Engineer: The target is an acyl carrier protein from Paenibacillus: MNIKDIVRTSILECIHFNMSETDFSDEVSLGETIGLDSMSYIQVVVTIEDKIGISLSDEVLNIYEVKTFSDLCRAVEKSISEGEKIGQT

The starting design is an 88-residue minibinder: SREVEELFEVLERYAEIIENIDPKDPELYARVVADFMVEFKRKVKAVMAKYGNNLPLEDRERFGELYARAMLAIAEKKKEVEEVLANN

The predicted pose of the binder on its target:
Amino acid sequence: MNIKDIVRTSILECIHFNMSETDFSDEVSLGETIGLDSMSYIQVVVTIEDKIGISLSDEVLNIYEVKTFSDLCRAVEKSISEGEKIGQT
Amino acid sequence: SREVEELFEVLERYAEIIENIDPKDPELYARVVADFMVEFKRKVKAVMAKYGNNLPLEDRERFGELYARAMLAIAEKKKEVEEVLANN
């Protein structure tokens, strides 16, 4: 599973205009550079959850903690890791 | 629209509930926030199904106001709960 690709795709689906893939460097600001507002950010979160089939932790909703593309990717990776147990059927 | 009104109602109702939680009851705080997250995401999905990425500006601005109130309520109540626990 490529988390960066999933997050990038989810963002592109939620914005009104195209951005190049080079606009998604790790330090790119979700608000200032990508231009997500509160509604579009939550739409991105819900879109990611639908793609990966698990709920993300409530920490993802804290926009003071998740500011950049890499922040969101890390939060998604953490939620997946905590939601899955090795060896669980 | 009905979906947008229901989303706003969830945000308004839970902000008020959370603002009034007794900080000496951290289990209630945790349960209410968890219930909010379930209801909130459900209503967001309903709005997305109807409007996609095209929610009108007026509604996006109102959402931002209500969301900010709800997030502030959660953050301030969390701080109050943590202060009670630290003093015990």

How does it sit?

Analyst: Every structure and outcome here is computed, and none is measured at the bench. The binder uses its second and third helices and the loop between them. Its F40, V44, F63 and Y67 gather around target I42, while its K41, K45 and R60 form salt bridges with target E49, D50 and D37, respectively.

Engineer: The first round makes M37R, L55W and F63A in the binder. M37 rests on target D58 and L61, L55 on target M39, and F63 on target S38, M39 and I42. What happens?

Analyst: Predicted binding is weaker, so the starting design remains the running best. R37 gains salt bridges to target E49 and D58, and W55 stays on target M39, but A63 reaches only that methionine. Losing the phenyl ring may outweigh the new charge pairs.

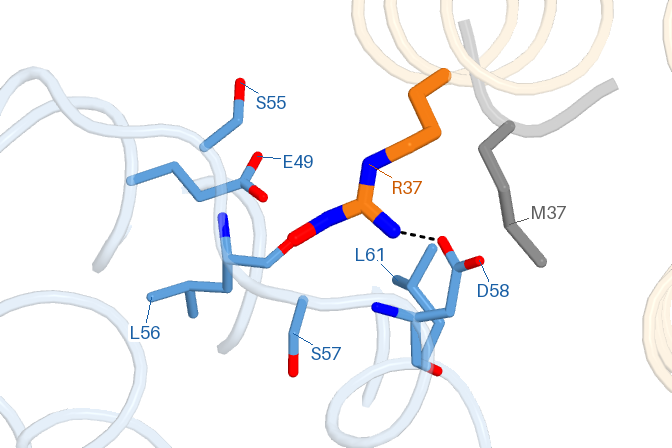
M37R near target E49, L56 and D58, with the old side chain gray, the new one orange and target residues blue. The close-ups each come from a single predicted structure, whose polar contacts are dashed; some don't hold up in repeat predictions, and the text doesn't count them.

Engineer: What about V44F and Y67L? Both old residues touch target I42, and Y67 also hydrogen-bonds to the backbone of target L61.

Analyst: The calculation favors the pair, which becomes the running best. F44 spreads across target M39, I42, Q43 and V46, while L67 keeps target I42 without the hydrogen bond. The ring plausibly covers a largely nonpolar patch that valine leaves exposed, though either substitution could contribute.

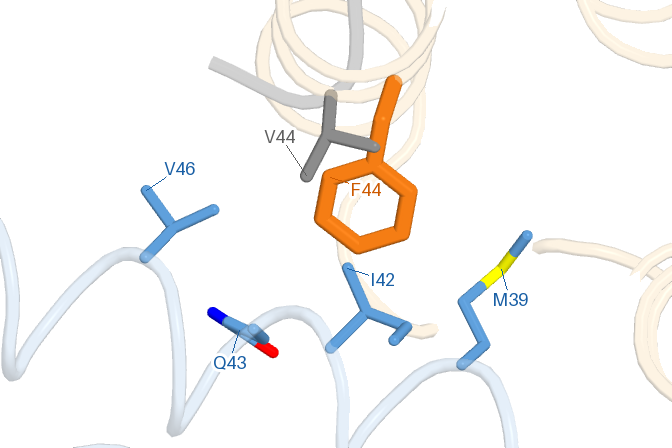
V44F beside target M39, I42, Q43 and V46.

Engineer: Now R60Y and F63E. R60 pairs with target D37 and touches target M39; F63 covers target S38, M39 and I42.

Analyst: These are expected to hurt, and are dropped. Y60 trades the salt bridge for a hydrogen bond, and E63 retains only target M39. A carboxylate is probably a poor replacement for a ring on this greasy surface.

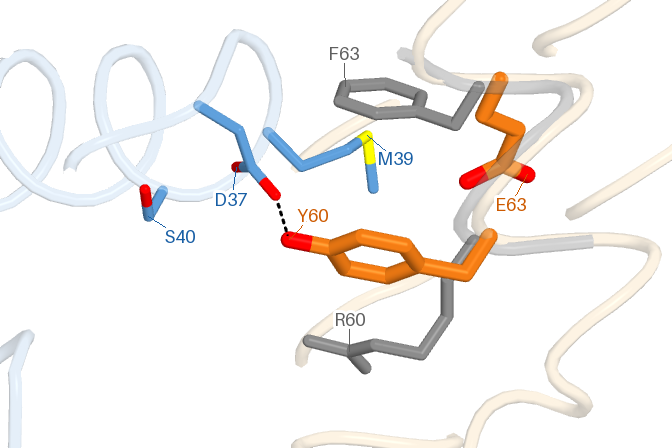
R60Y and F63E near target D37, M39 and S40, with the old binder laid onto the new pose.

Engineer: Suppose F44S and F63S replace the rings that share target M39 and I42.

Analyst: Predicted affinity is far lower. S44 only grazes target I42, and S63 only grazes target M39. Serine seems too small and polar to shield that patch, so both rings stay.

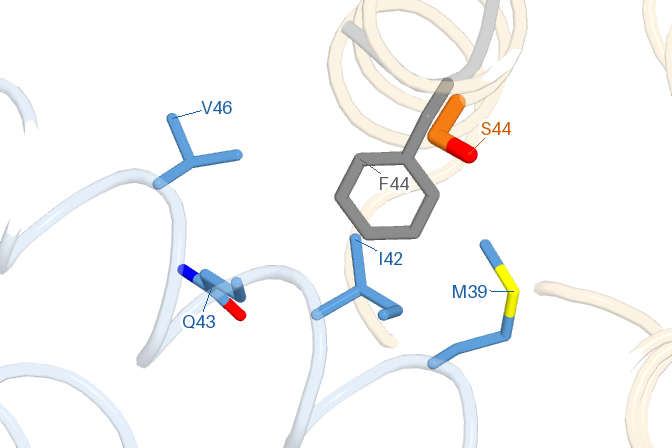
F44S with target M39, I42, Q43 and V46.

Engineer: And F44L with K45I? F44 spans target M39, I42, Q43 and V46, and K45 leans on that same valine.

Analyst: The calculation strongly disfavors them. L44 holds target M39 and I42 but misses Q43 and V46, so being hydrophobic may not suffice without the ring's reach. I45 keeps the valine contact but removes a positive charge near target D50.

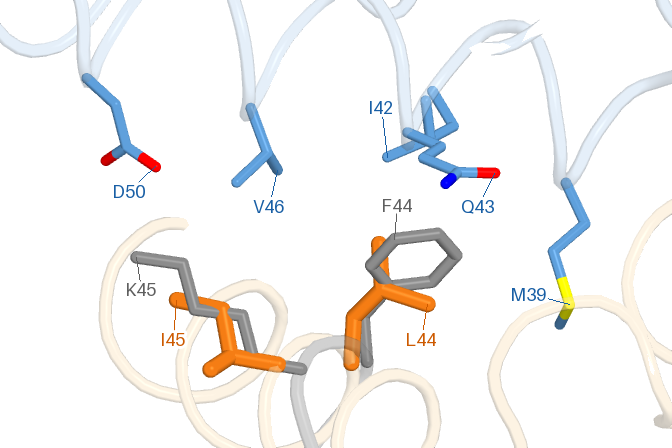
F44L and K45I near target M39, I42, Q43, V46 and D50.

Engineer: Next come M37V and N53D. M37 lies against target D58 and L61, while N53, in the loop, brushes target C14 and H16.

Analyst: Predicted binding is essentially unchanged, and neither is kept. V37 loses target L61, while D53 gains a hydrogen bond to target H16. The effects could cancel, or both could be small.

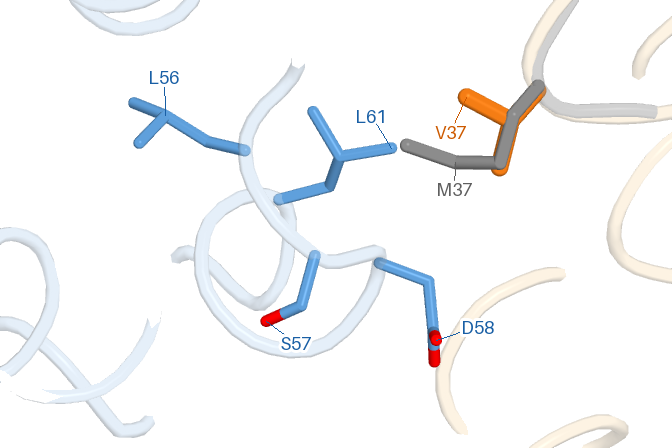
M37V beside target L56, S57, D58 and L61.

Engineer: What if M37R comes with G64A? The methionine sits on target D58 and L61, and the glycine hardly meets target S38.

Analyst: Predicted binding is stronger, making this the running best. R37 bridges target E49 and D58, hydrogen-bonds to the target's L56 backbone and retains its L61. Binder K41 also picks up target V46 and D50. Arginine appears to suit this acidic area, suggesting its partners caused the first round's loss. A64 adds no contact, but may share the credit by steadying its helix.

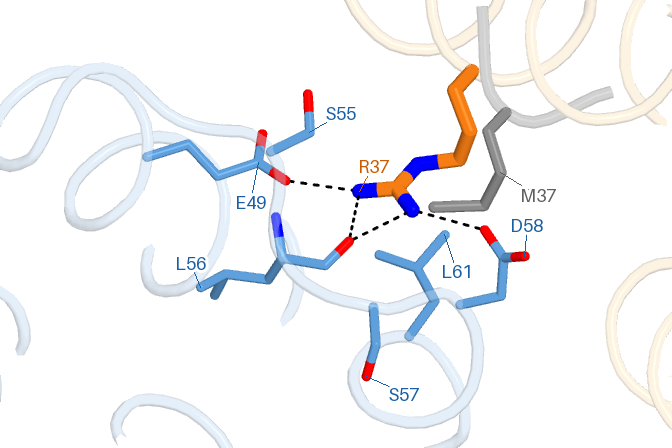
M37R among target E49, L56, D58 and L61.

Engineer: Take F40V and K41L. F40 touches target I42; K41 lies along target V46 and pairs with target E49 and D50.

Analyst: They are expected to hurt considerably. V40 has no lasting contact, and L41 merely skims the surface. Leucine cannot form the lysine's salt bridges, a likely cost on top of the missing ring.

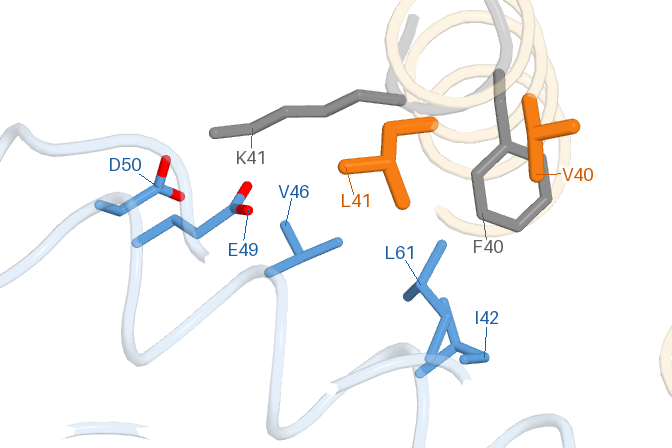
K41L and F40V near target I42, V46, E49 and D50.

Engineer: How about V33I, R37K and K41S? V33 brushes target D58, while R37 and K41 between them engage target E49, D50 and D58.

Analyst: Predicted affinity is much lower. I33 remains marginal, and S41 makes no stable contact. K37 keeps the bridge to target D58 but loses target E49 and the backbone hydrogen bond. Neither position now pairs with that glutamate, which may explain much of the drop.

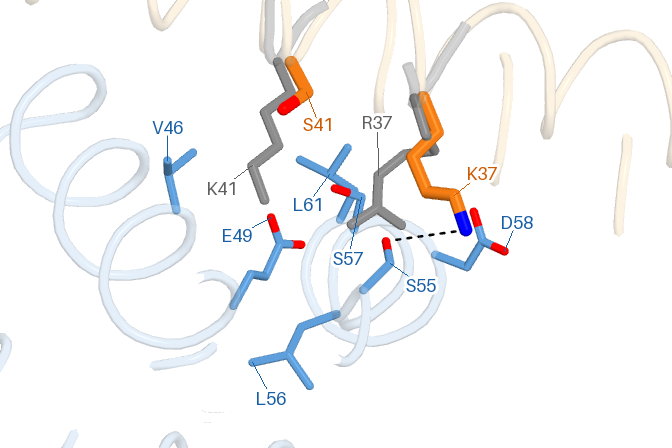
R37K and K41S near target V46, E49, L56 and D58.

Engineer: This round has F40M and F44H. Both phenylalanines touch target I42, and F44 extends to target M39, Q43 and V46.

Analyst: The pair is disfavored by the calculation. M40 preserves its contact. H44 hydrogen-bonds to the backbone of target M39 but lets go of target V46, so a smaller, more polar ring may cover the patch less well.

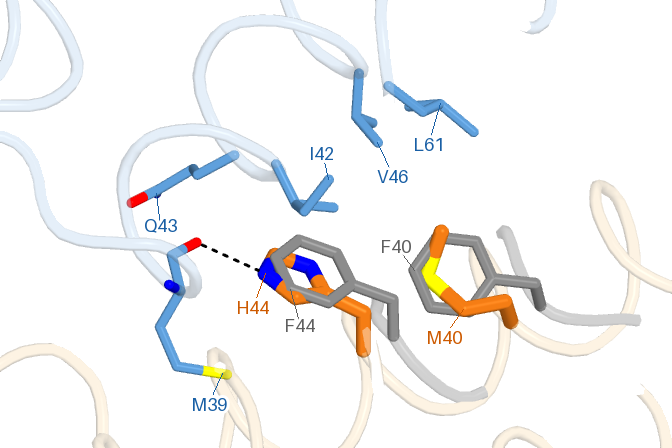
F44H and F40M beside target M39, I42, Q43 and V46.

Engineer: What of F63M and A64V? F63 sits on target S38, M39 and I42, with A64 just skimming that serine.

Analyst: Predicted binding is weaker. M63 keeps only target M39, and although V64 finds target I63, binder R60 and K78 lose their salt bridges to target D37 and E59. Flexible methionine may not substitute for a flat ring, and branched valine is less suited to a helix.

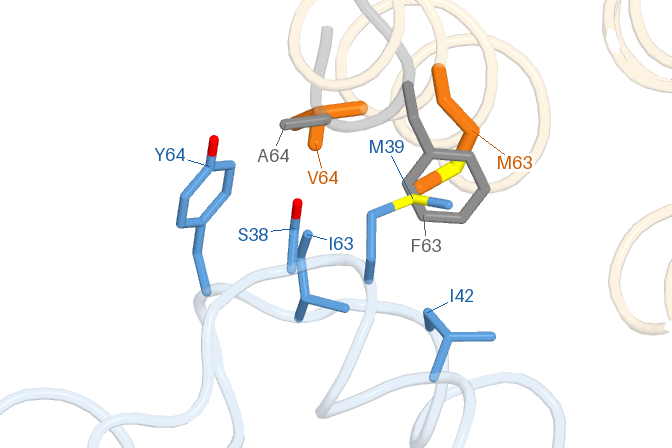
F63M and A64V near target S38, M39, I42 and I63.

Engineer: Consider F63Y and K78N, changing the ring on target S38, M39 and I42 and the lysine paired with target E59.

Analyst: Here predicted affinity is far lower. Y63 hydrogen-bonds to the backbone of target S38 but leaves target I42, and N78 has no persistent partner. The hydroxyl may pull the ring out of position, though the lost salt bridge could matter too.

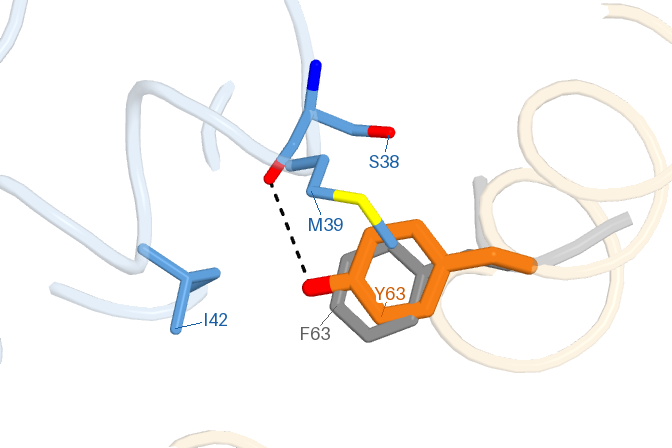
F63Y with target S38, M39 and I42.

Engineer: And F44Y with K45F? F44 covers target M39, I42, Q43 and V46; K45 touches the valine and now bridges to target D50.

Analyst: Together they are strongly disfavored by the calculation. Y44 gains hydrogen bonds to the target backbone but loses target V46. F45 touches that valine, yet both position 45 and binder K41 lose target D50. The new hydrogen bonds apparently cannot repay those losses.

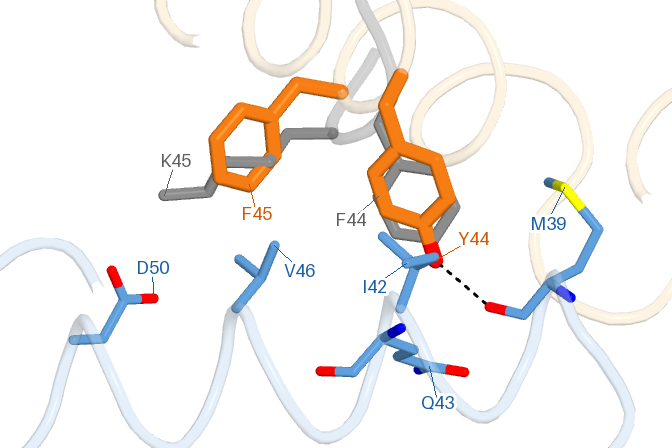
F44Y and K45F near target M39, Q43, V46 and D50.

Engineer: Then L7S and K45M. L7, in the first helix, scarcely reaches target M39, while K45 meets target V46 and D50.

Analyst: Predicted binding is much weaker. S7 is out of contact, and M45 only grazes target V46, with no salt bridge. That fits a need for positive charge at 45, although serine at 7 might also loosen the binder's own core.

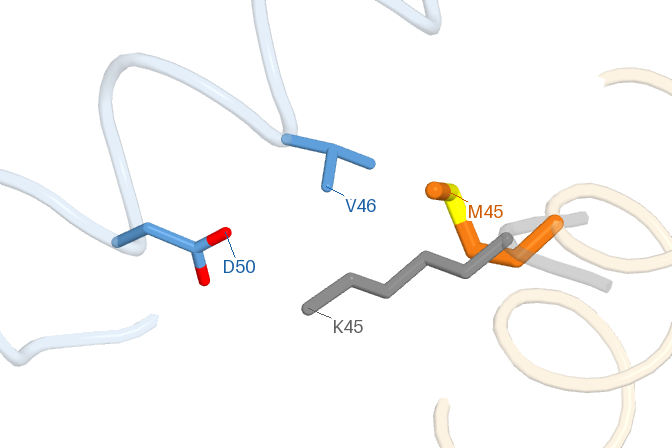
K45M beside target V46 and D50.

Engineer: What do F40Y and K41H do? F40 rests on target I42, and K41 on target V46, E49 and D50.

Analyst: They are expected to hurt badly. Y40 keeps its contact, but H41 offers only a hydrogen bond to target E49. Histidine is shorter and mostly neutral, so it probably cannot satisfy the neighboring acids as lysine does.

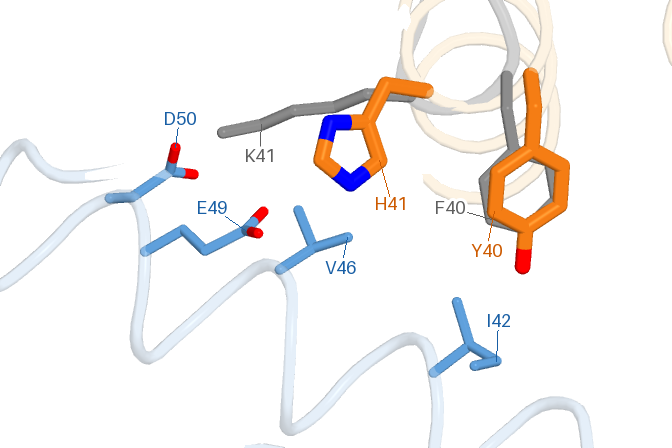
K41H and F40Y near target I42, V46, E49 and D50.

Engineer: Now R37V with K41R. R37 engages target E49, L56, D58 and L61; K41 engages target V46, E49 and D50.

Analyst: Predicted affinity is lower. R41 bridges target E49 and takes over the backbone bond to target L56, but gives up V46 and D50, while V37 hardly makes contact. One arginine seemingly cannot do the work of both basic residues.

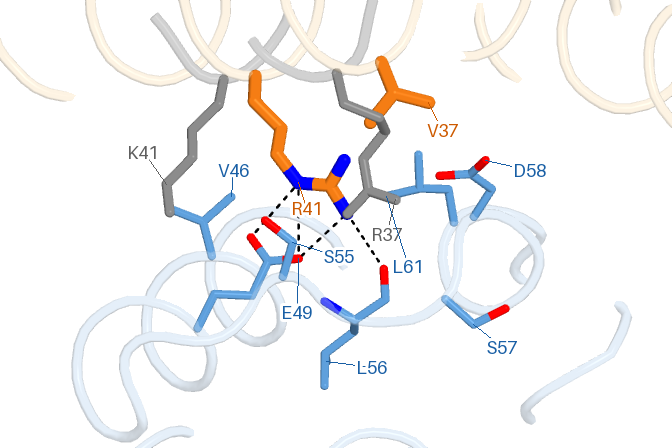
K41R and R37V among target V46, E49, L56 and D58.

Engineer: What about Y29L, R42E and M71A? Binder Y29 and R42 have no regular target contact, and M71 lies on target L61 and N62.

Analyst: The set is expected to help, and becomes the running best. L29 and E42 stay off the target, A71 keeps the methionine's partners, and binder K78 switches from target E59 to D58. Alanine may let the helix settle differently, but the contacts don't clearly explain the gain.

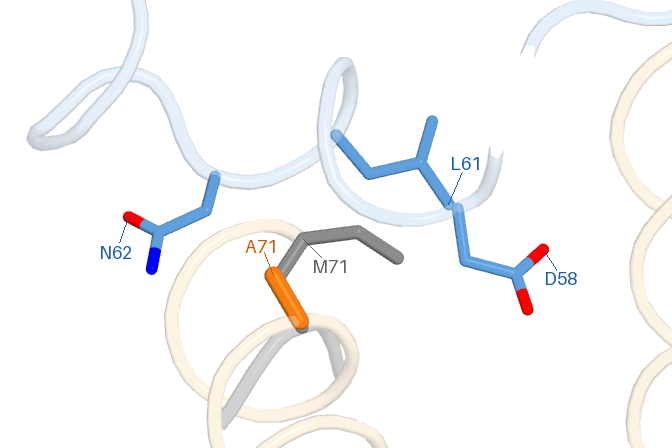
M71A beside target D58, L61 and N62.

Engineer: And F44M with F63Y? Both rings touch target M39 and I42, with F44 also on target Q43 and V46, and F63 on target S38.

Analyst: Predicted binding is far weaker. M44 loses target Q43 and V46, while Y63 again bonds to the backbone of target S38 and leaves its I42. Both changes thin the packing, the likely cause.

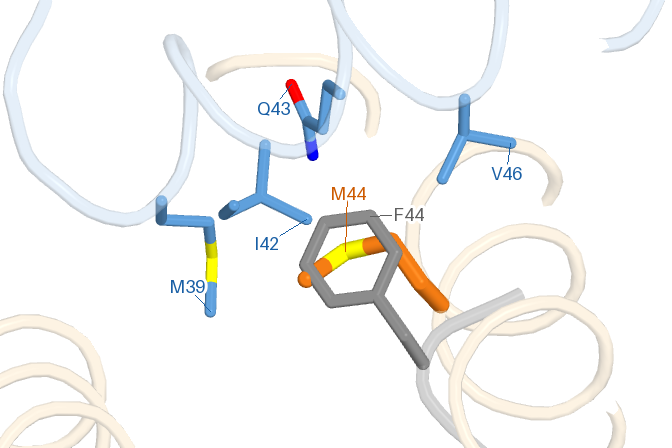
F44M with target M39, I42, Q43 and V46.

Engineer: Which design is best overall?

Analyst: The one carrying Y29L, M37R, R42E, V44F, G64A, Y67L and M71A. Its predicted binding is much stronger than the starting design's, and its interface is confidently modelled: SREVEELFEVLERYAEIIENIDPKDPELLARVVADFRVEFKEKFKAVMAKYGNNLPLEDRERFAELLARAALAIAEKKKEVEEVLANN

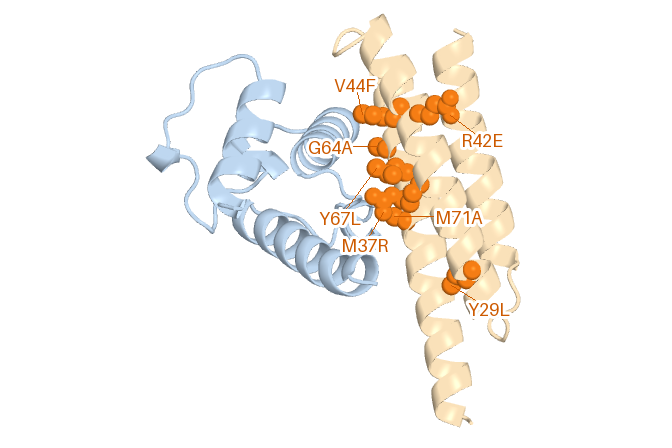
The whole final complex, with the target pale blue, the binder pale orange and side chains that differ from the start as orange spheres.

Engineer: So what does this target want from a binder?

Analyst: The predictions favor a nonpolar center edged with positive charge. Phenylalanines at binder 44 and 63 cover the patch around target M39 and I42, supported by F40 and L67. Binder R37, K41 and K45 meet target E49, D50 and D58, while R60 and K78 pair with target D37 and D58. A small alanine suffices at 71.

The calculation disfavors designs that shrink either central ring or make it more polar, even when a hydrogen bond appears, and those that strip the charge from 41 or 45. Since substitutions always come in groups here, those recurring patterns are firmer than the verdict on any single residue.